# Questions at the surface of a methyltransferase complex

The target is a chain of the methyltransferase Mtq2-Trm112 from Vairimorpha, possibly one domain of it. The binder is an 82-residue minibinder. Every structure and every verdict on binding here is computed from predicted models; none is a laboratory measurement.

Target sequence: MKIFVQAVFKCQRCTFNTNTILNIEEQRHVETNYNTELLKGFLENNEMKEFLKRLQPQFDFLTDDDITNPLVSKNVKTLLFEIDIVNGYLQCEGCKLIYPIRDSILDTVDCIEQ

Starting design: SEVEERVTEYLDDKYGATVEDILLFALSSKGTEFIALVLFTIDGKPYNAVLFVEYDPETGSVEVLSQRISDSDNGEEIIYTN

Predicted structure:
């Protein structure tokens, strides 16, 4: 799972809270060479800036300048698109439902209740 | 891919758009939920789109669940009525 998926993920049970906690068991680097113009609509908005601020404590290489100027930031590109979560999970902060990540794939079918 | 082809047809049919570039991501193990990042033009004017789509592999159809379209030059979000 690429980390940008966490930014757009909505818990299947919660109507009001889409915030999740990412637990990383295994990650890898993937090189990307995306057209930067494609990412503009996705990165240049207040929801993405709020998401990046929430991740800053977990990813200490992310700076305030990166959050302010995400489209030109190598760190934002690395965080959202070049870190692949091979094994781990997303946990909904509202209902505590766990969405496993296995073989780089977020599992929304066989979720784990807490 | 079939999902990219359907998204291209959707934007052409709905807006008369020409897709210049597209990037598709699967969101989950279901294999039916995708995000499409699209660069398209209408009469040479550039736009960015973020589309959330649901794909039916049995019929090969897509349903656009939500979209955000922005003017690529000024970043202004464009609201289109469906």
């Amino acid at each position: 799972m690429k980390i940008f998926v966490q930014a757009v993920f909505k818990c299947q049970r919660c109507t009001f809270n889409t915030n999740t906690i990412l637990n990383i068991e295994e990650q890898r680097h993937v090189e990307t060479n995306y057209n930067t113009e494609l990412l503009k609509g996705f990165l240049e908005n207040n929801e993405m800036k709020e998401f990046l601020k929430r991740l800053q404590p977990q990813f200490d290489f992310l700076t305030d300048d990166d959050i302010t100027n995400p489209l030109v930031s190598k760190n934002v590109k690395t965080l959202l698109f070049e870190i692949d979560i091979v094994n781990g999970y997303l946990q909904c902060e509202g209902c505590k439902l766990i969405y496993p990540i296995r073989d780089s794939i977020l599992d929304t079918v066989d979720c784990i209740e807490q | 891919s079939e999902v990219e082809e359907r998204v291209t047809e959707y934007l052409d049919d709905k807006y008369g758009a020409t897709v210049e570039d597209i990037l598709l991501f699967a969101l989950s193990s279901k294999g039916t939920e995708f995000i499409a990042l699209v660069l398209f033009t209408i009469d040479g004017k550039p736009y960015n789109a973020v589309l959330f789509v649901e794909y039916d592999p049995e019929t090969g159809s897509v349903e656009v669940l939500s979209q955000r379209i922005s003017d690529s030059d000024n970043g202004e979000e464009i609201i289109y009525t469906n």

How does the starting design sit? Its strands lie over a greasy patch on the target. Binder Phe25 rests on target Phe4, Tyr34 and Phe81, while Ile35, Leu37 and Val50 cover target Phe42. At the rim, binder Asp21 hydrogen-bonds to target Asn35, and Arg68 forms a salt bridge with target Glu47. The loop after strand 1, residues 27 to 30, runs along the target's Ile105–Asp110 stretch.

## The first loop and the greasy strands

What happens if the loop's small serine becomes a long, charged arginine, S29R?

Result: This design is predicted to weaken binding, so the starting design remains the parent. Ser29 hydrogen-bonds to target Leu106 and Thr108; Arg29 only hovers near target Arg102 and Ile105. The likely cost is the lost hydrogen bonding, which the new charge does not replace here.

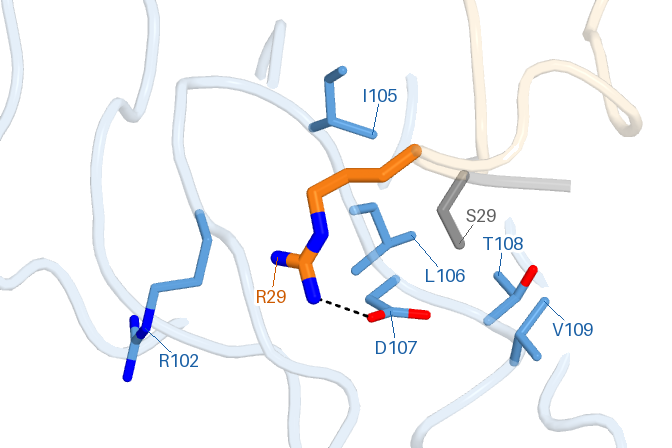
S29R in close-up, with the old side chain gray, the new one orange and target residues including Arg102, Ile105, Leu106 and Thr108 blue. Dashes in these pictures mark polar contacts in a single prediction; only those that persist from model to model count as bonds in the text.

Can two greasy side chains be exchanged for others, L23M on strand 1 and I35L on strand 2?

Result: The pair is expected to be a stronger binder and becomes the parent. Leu23 touches only target Tyr34, whereas Met23 also reaches target Leu38 and Phe81. Leu35 makes looser contact than Ile35 did, near target Phe4, Val5 and Val8. Methionine's long, flexible side chain may suit this patch, but the whole pose shifts and the two swaps are not separated.

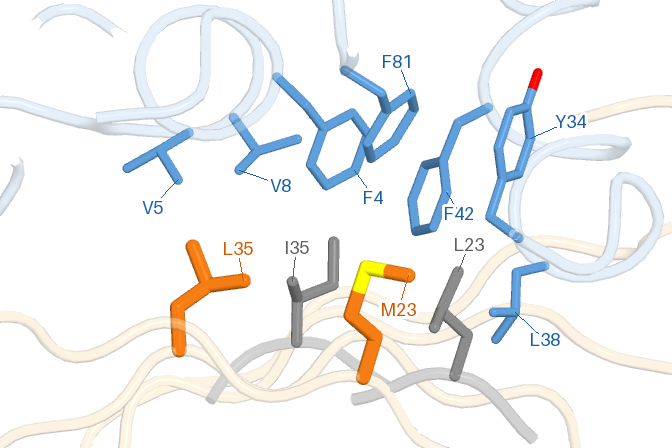
L23M and I35L in close-up, with target residues including Phe4, Val8, Tyr34, Leu38 and Phe81.

What do L27I in the loop, V38L on strand 2 and S70K on strand 4 do together?

Result: Binding is predicted to weaken by a large margin, and the parent stays. Leu27 lies against target Leu106 and Thr108; Ile27 loses that packing and keeps only part of its backbone hydrogen bonding to Thr108. Lys70 sits more loosely by target Gly41 than Ser70 did, while residue 38 still just grazes target Leu38. The poorer fit at the loop may matter most, though the three swaps are not tested apart.

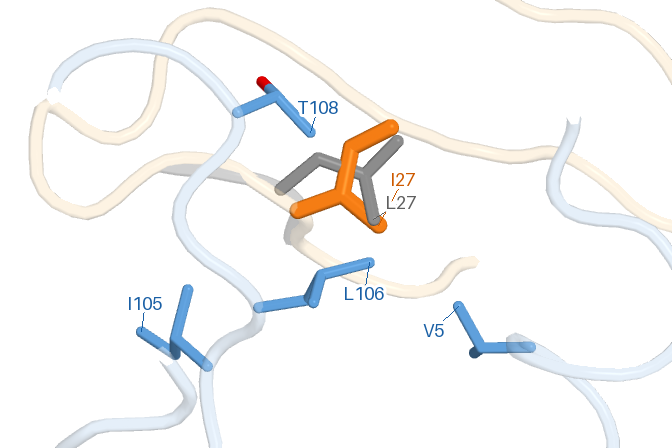
L27I in close-up, with target Val5, Ile105, Leu106 and Thr108.

## Strands 2, 3 and 4 across the helix

Does trimming two neighbors, L37A on strand 2 and N48S on strand 3, help or hurt?

Result: This design is expected to be a stronger binder, and both swaps carry forward. On paper it gives things up: Ala37 keeps target Phe4 and Phe42 but loses Leu38, and Ser48 lacks the hydrogen bonds Asn48 makes to the backbone of target Glu37, Leu38 and Gly41. In exchange, binder Leu39 now rests on target Leu38 and Met23 on target Phe4. Smaller side chains may relieve crowding and let the neighbors settle.

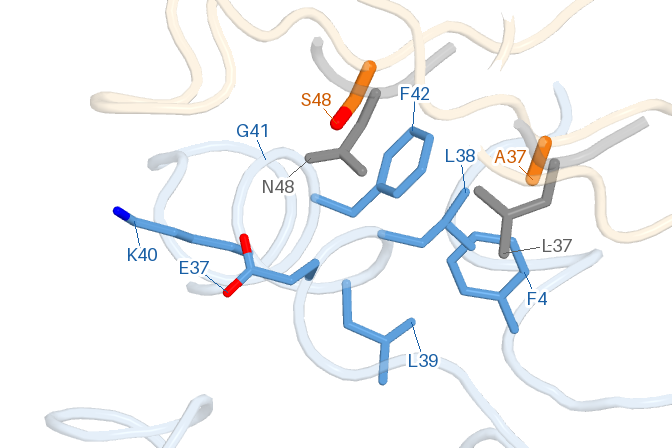
N48S and L37A in close-up, with target residues including Phe4, Glu37, Leu38, Gly41 and Phe42.

What if a greasy contact shrinks, L35V, while a charge on strand 4 disappears, R68Q?

Result: The prediction is much weaker binding, and the parent is unchanged. Val35 sits more loosely than Leu35 against target Val8. Arg68 has a salt bridge with target Glu47, though it also lies close to the like-charged Lys10; Gln68 only brushes both. An uncharged glutamine cannot replace the salt bridge, which may explain part of the loss, but Val35 could share the blame.

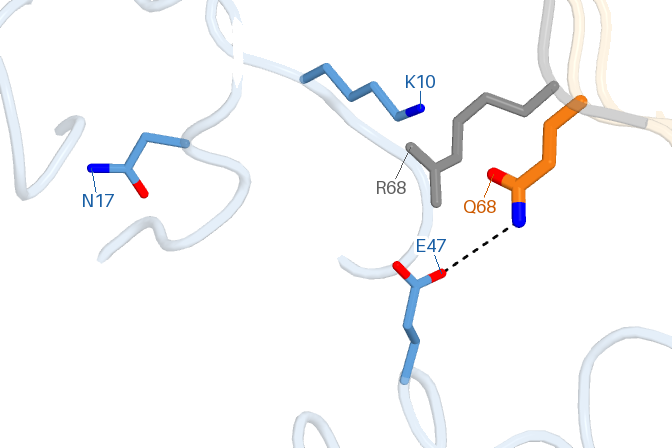
R68Q in close-up, with target Lys10, Asn17 and Glu47.

Would restoring the larger side chain at position 37, A37L, add useful grease now that Ser48 is beside it?

Result: No; this single swap is predicted to weaken binding greatly, and Ala37 stays in the parent. Leu37 regains contact with target Leu38 and keeps Phe4 and Phe42. Yet binder Asp21 loses its packing on target Asn35, and Met23 its packing on Phe4. The bulkier leucine probably crowds this spot. Because it is tested alone, the swap shows that Ala37 matters in this parent.

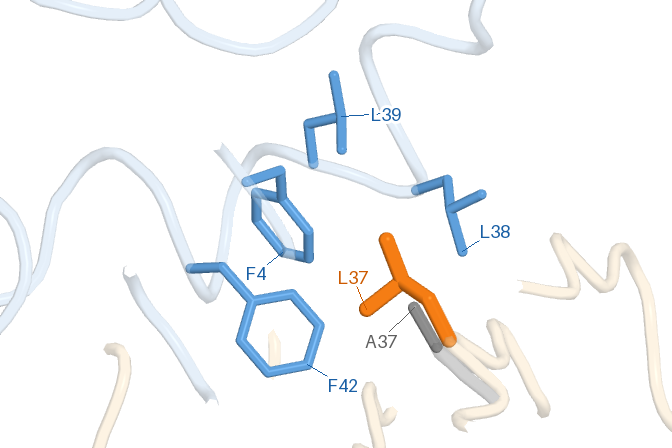
A37L in close-up, with target Phe4, Leu38, Leu39 and Phe42.

And if Arg68 alone is cut back to a short, neutral side chain, R68S?

Result: It is expected to be a weaker binder, so Arg68 stays. Ser68 has no lasting contact with the target, and the salt bridge with target Glu47 is gone. Some relief from the nearby positive Lys10 does not make up for it. The simplest inference is that a positive charge opposite Glu47 is worth having.

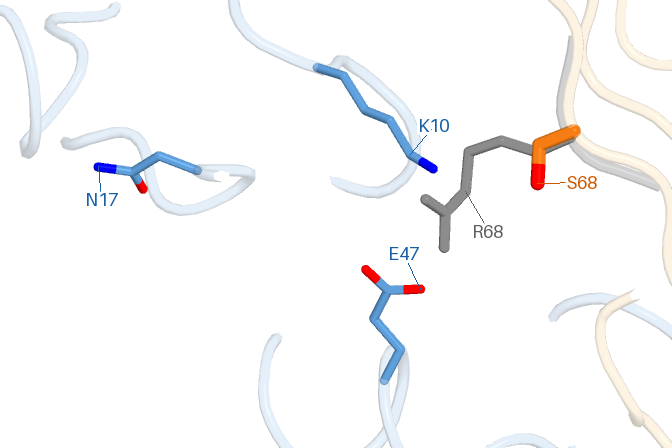
R68S in close-up, with target Lys10, Asn17 and Glu47.

## The loop and its neighbors

How does arginine fare at position 29 in this parent, when S29R comes with A26P on strand 1 and S66R on strand 4?

Result: The trio is predicted to strengthen binding, and all three swaps join the parent. Ser29 no longer has its original hydrogen bonds and merely grazes target Ile105. Arg29 now forms a salt bridge with target Asp103 and packs on Arg102, Ile105 and Asp107. Pro26 rests on target Ile105, and Arg66 finds target Phe16. Charge pairing with the acidic Asp103 is a plausible gain, but no swap here can claim the credit alone.

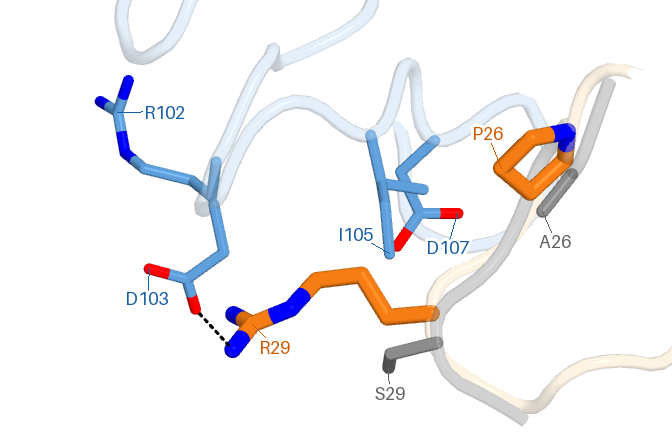
S29R and A26P in close-up, with target Arg102, Asp103, Ile105 and Asp107.

Can the loop take a shorter greasy residue, L27V, and a reversed charge, K30D?

Result: Binding is predicted to weaken, and the parent holds. Val27 keeps the contacts Leu27 has with target Thr108. Lys30 lies loosely by target Asp110, while Asp30 has no lasting contact. Around them, Pro26 loses target Ile105 and Ser28 loses Val109. Placing a negative charge near the target's acidic Asp110 is a likely drawback, though the pair is not separated.

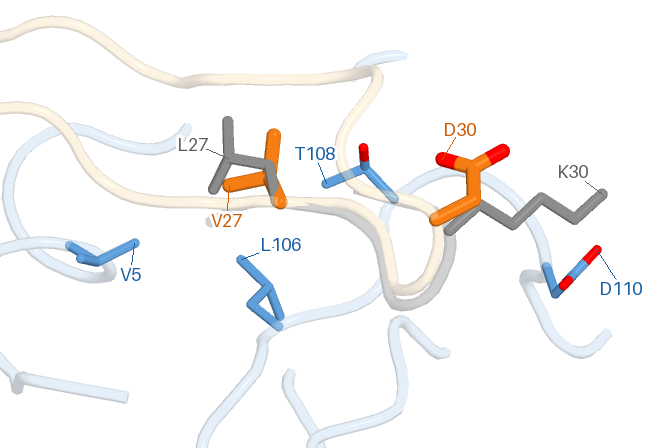
L27V and K30D in close-up, with target Val5, Leu106, Thr108 and Asp110.

What follows when an aromatic ring is removed, F25L, alongside L27V?

Result: This design is expected to be a much weaker binder, so Phe25 and Leu27 remain. Phe25 spans target Lys2, Phe4 and Val5; Leu25 holds only Val5. Val27 keeps its backbone hydrogen bonds to target Thr108 but loses the packing there. A new salt bridge from binder Lys30 to target Asp110 does not rescue the prediction. Losing the broad aromatic surface may be costly, but Val27 changes too.

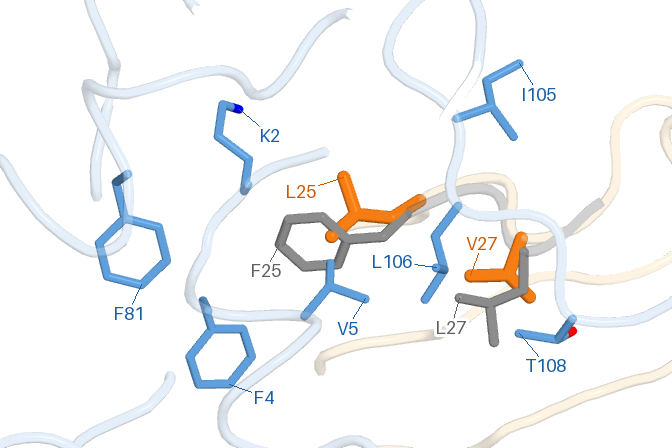
L27V and F25L in close-up, with target residues including Lys2, Phe4, Val5 and Thr108.

Is serine acceptable at position 27, L27S, when R68K trades one positive charge for another?

Result: The pair is predicted to weaken binding by a wide margin, and neither swap is kept. The direct contacts look intact: Ser27 still meets target Thr108, and Lys68 still has a salt bridge with Glu47. Losses appear nearby, including the salt bridge between binder Asp73 and target Lys40. Replacing greasy leucine with small, polar serine may hurt, but the contacts do not settle which swap is responsible.

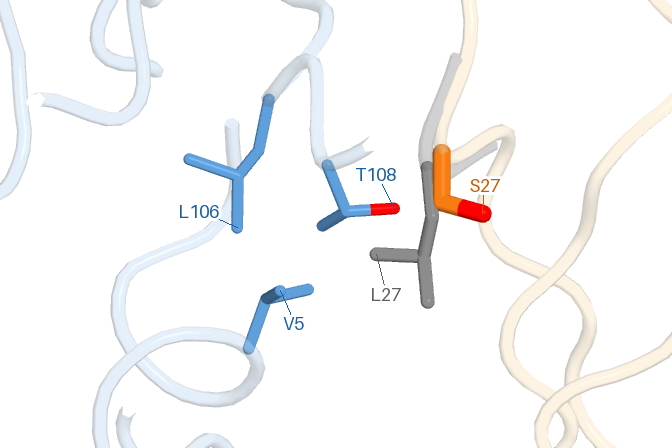
L27S in close-up, with target Val5, Leu106 and Thr108.

Does position 29 work as well with a greasy residue, R29V, when A49F adds a ring on strand 3?

Result: This one is expected to be a weaker binder, and the parent stays. Val29 loses the salt bridge with target Asp103 and only skims Ile105 and Asp107. Phe49, despite its size, touches target Phe42 no more firmly than Ala49 did. Loss of the charge pairing is the likeliest reason, though Phe49 may contribute.

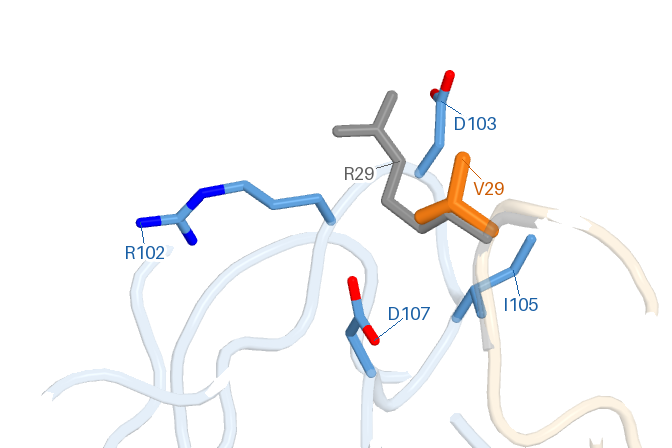
R29V in close-up, with target Arg102, Asp103, Ile105 and Asp107.

## The greasy center, the outer edge and the tail

Can the center accept polar groups, with L35N on strand 2 and F52Y on strand 3?

Result: Predicted binding is far weaker, and both swaps are dropped. Leu35 packs on target Val5 and Val8, while Asn35 only grazes them. Tyr52 gains a hydrogen bond to target Gln12 but gives up Phe52's light touch on Val8 and Phe9. Polar asparagine is a poor match for two valines, which may drive the loss, but the swaps come as a pair.

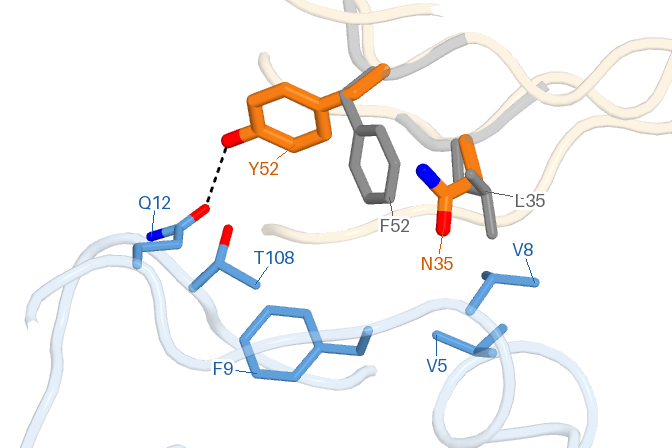
F52Y and L35N in close-up, with target Val5, Val8, Phe9, Gln12 and Thr108.

Does reversing a charge at the outer end of strand 1, E20K, matter?

Result: Hardly; it is predicted to bind about as well as the parent, which is left unchanged. Neither Glu20 nor Lys20 has a lasting contact with the target, which fits the lack of effect.

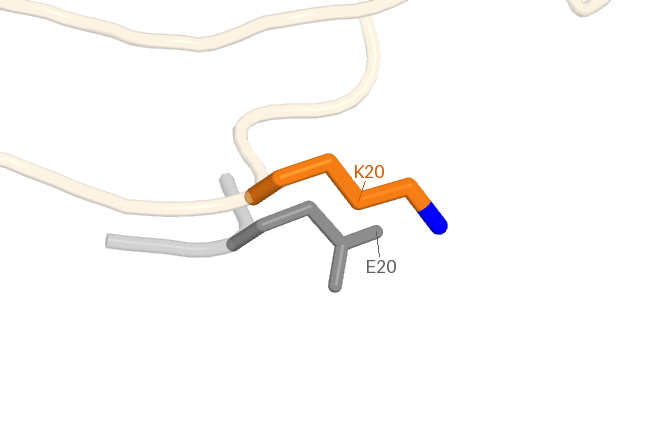
E20K in close-up, with no target residue near enough to be drawn.

What about Y80L, near the end of the chain?

Result: It is expected to be a stronger binder and becomes the parent. Neither Tyr80 nor Leu80 meets the target. The one change in contacts is distant in sequence, a backbone hydrogen bond from binder Gly75 to target Asn45. The contacts do not really explain the gain.

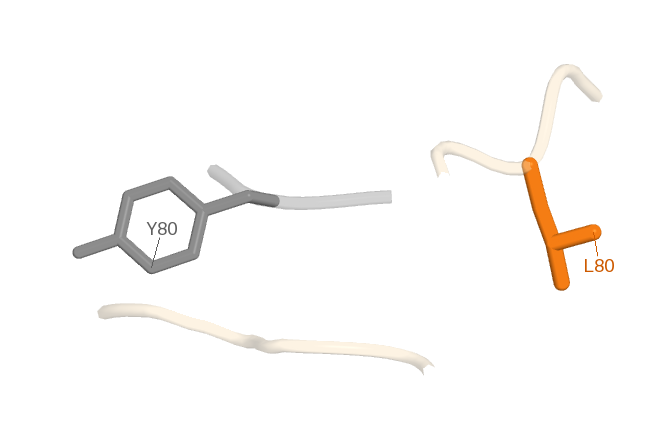
Y80L in close-up, the old binder laid onto the new pose, with no target residue near enough to be drawn.

## The loop again, with Leu80 in place

Does the pair L27V and K30D behave differently in this parent?

Result: It is again predicted to weaken binding, and the parent stands. Val27 still keeps its contacts with target Thr108, and Asp30 again lacks a lasting partner, where Lys30 lies near Val109 and Asp110. Pro26 and Ser28 lose the same packing as before. The unfavorable negative charge near Asp110 remains the simplest inference.

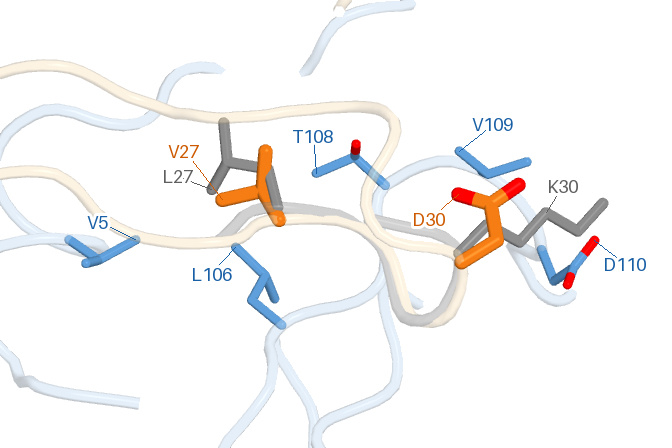
L27V and K30D in close-up, with target Val5, Leu106, Thr108, Val109 and Asp110.

## What this target wants from a binder

The best design overall is the parent carrying L23M, A26P, S29R, I35L, L37A, N48S, S66R and Y80L. It is predicted to bind far more strongly than the starting design.

Final design: SEVEERVTEYLDDKYGATVEDIMLFPLSRKGTEFLAAVLFTIDGKPYSAVLFVEYDPETGSVEVLRQRISDSDNGEEIILTN

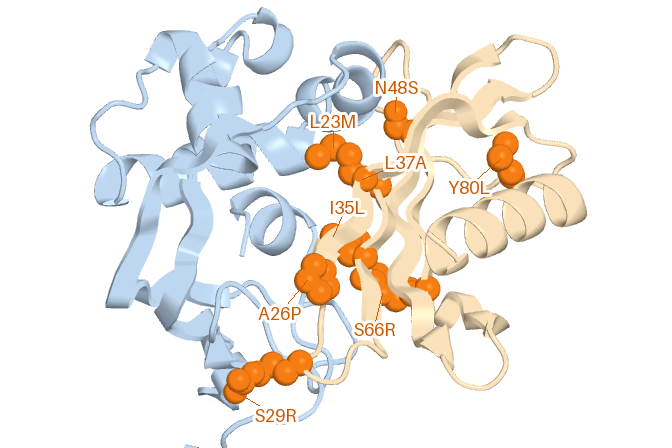
The whole final complex, target pale blue and binder pale orange, with side chains that differ from the start as orange spheres.

The predictions favor a greasy center. Positions 23, 25, 35 and 52 face target residues such as Phe4, Val5, Val8 and Phe81, and they do best with methionine, phenylalanine, leucine and phenylalanine, though none of these was tested alone. Position 37 wants to be small: alanine beats leucine there in a direct comparison once Ser48 is present.

At the rim, charge should match charge. Arg68 opposite target Glu47 is the best supported, since removing it alone weakens predicted binding; lysine also fared badly, but only alongside L27S. Arginine at 29 depends on its setting: it loses when it displaces serine's hydrogen bonds, and appears in a winning trio when it reaches Asp103.

In the loop, leucine at 27 is the safest choice, as isoleucine, valine and serine all appear only in weaker designs, always with other swaps. Avoid bulk at 37, polar groups in the center and, probably, negative charge at 30 near Asp110. Position 20 seems free to vary, and the benefit of Leu80 remains unexplained.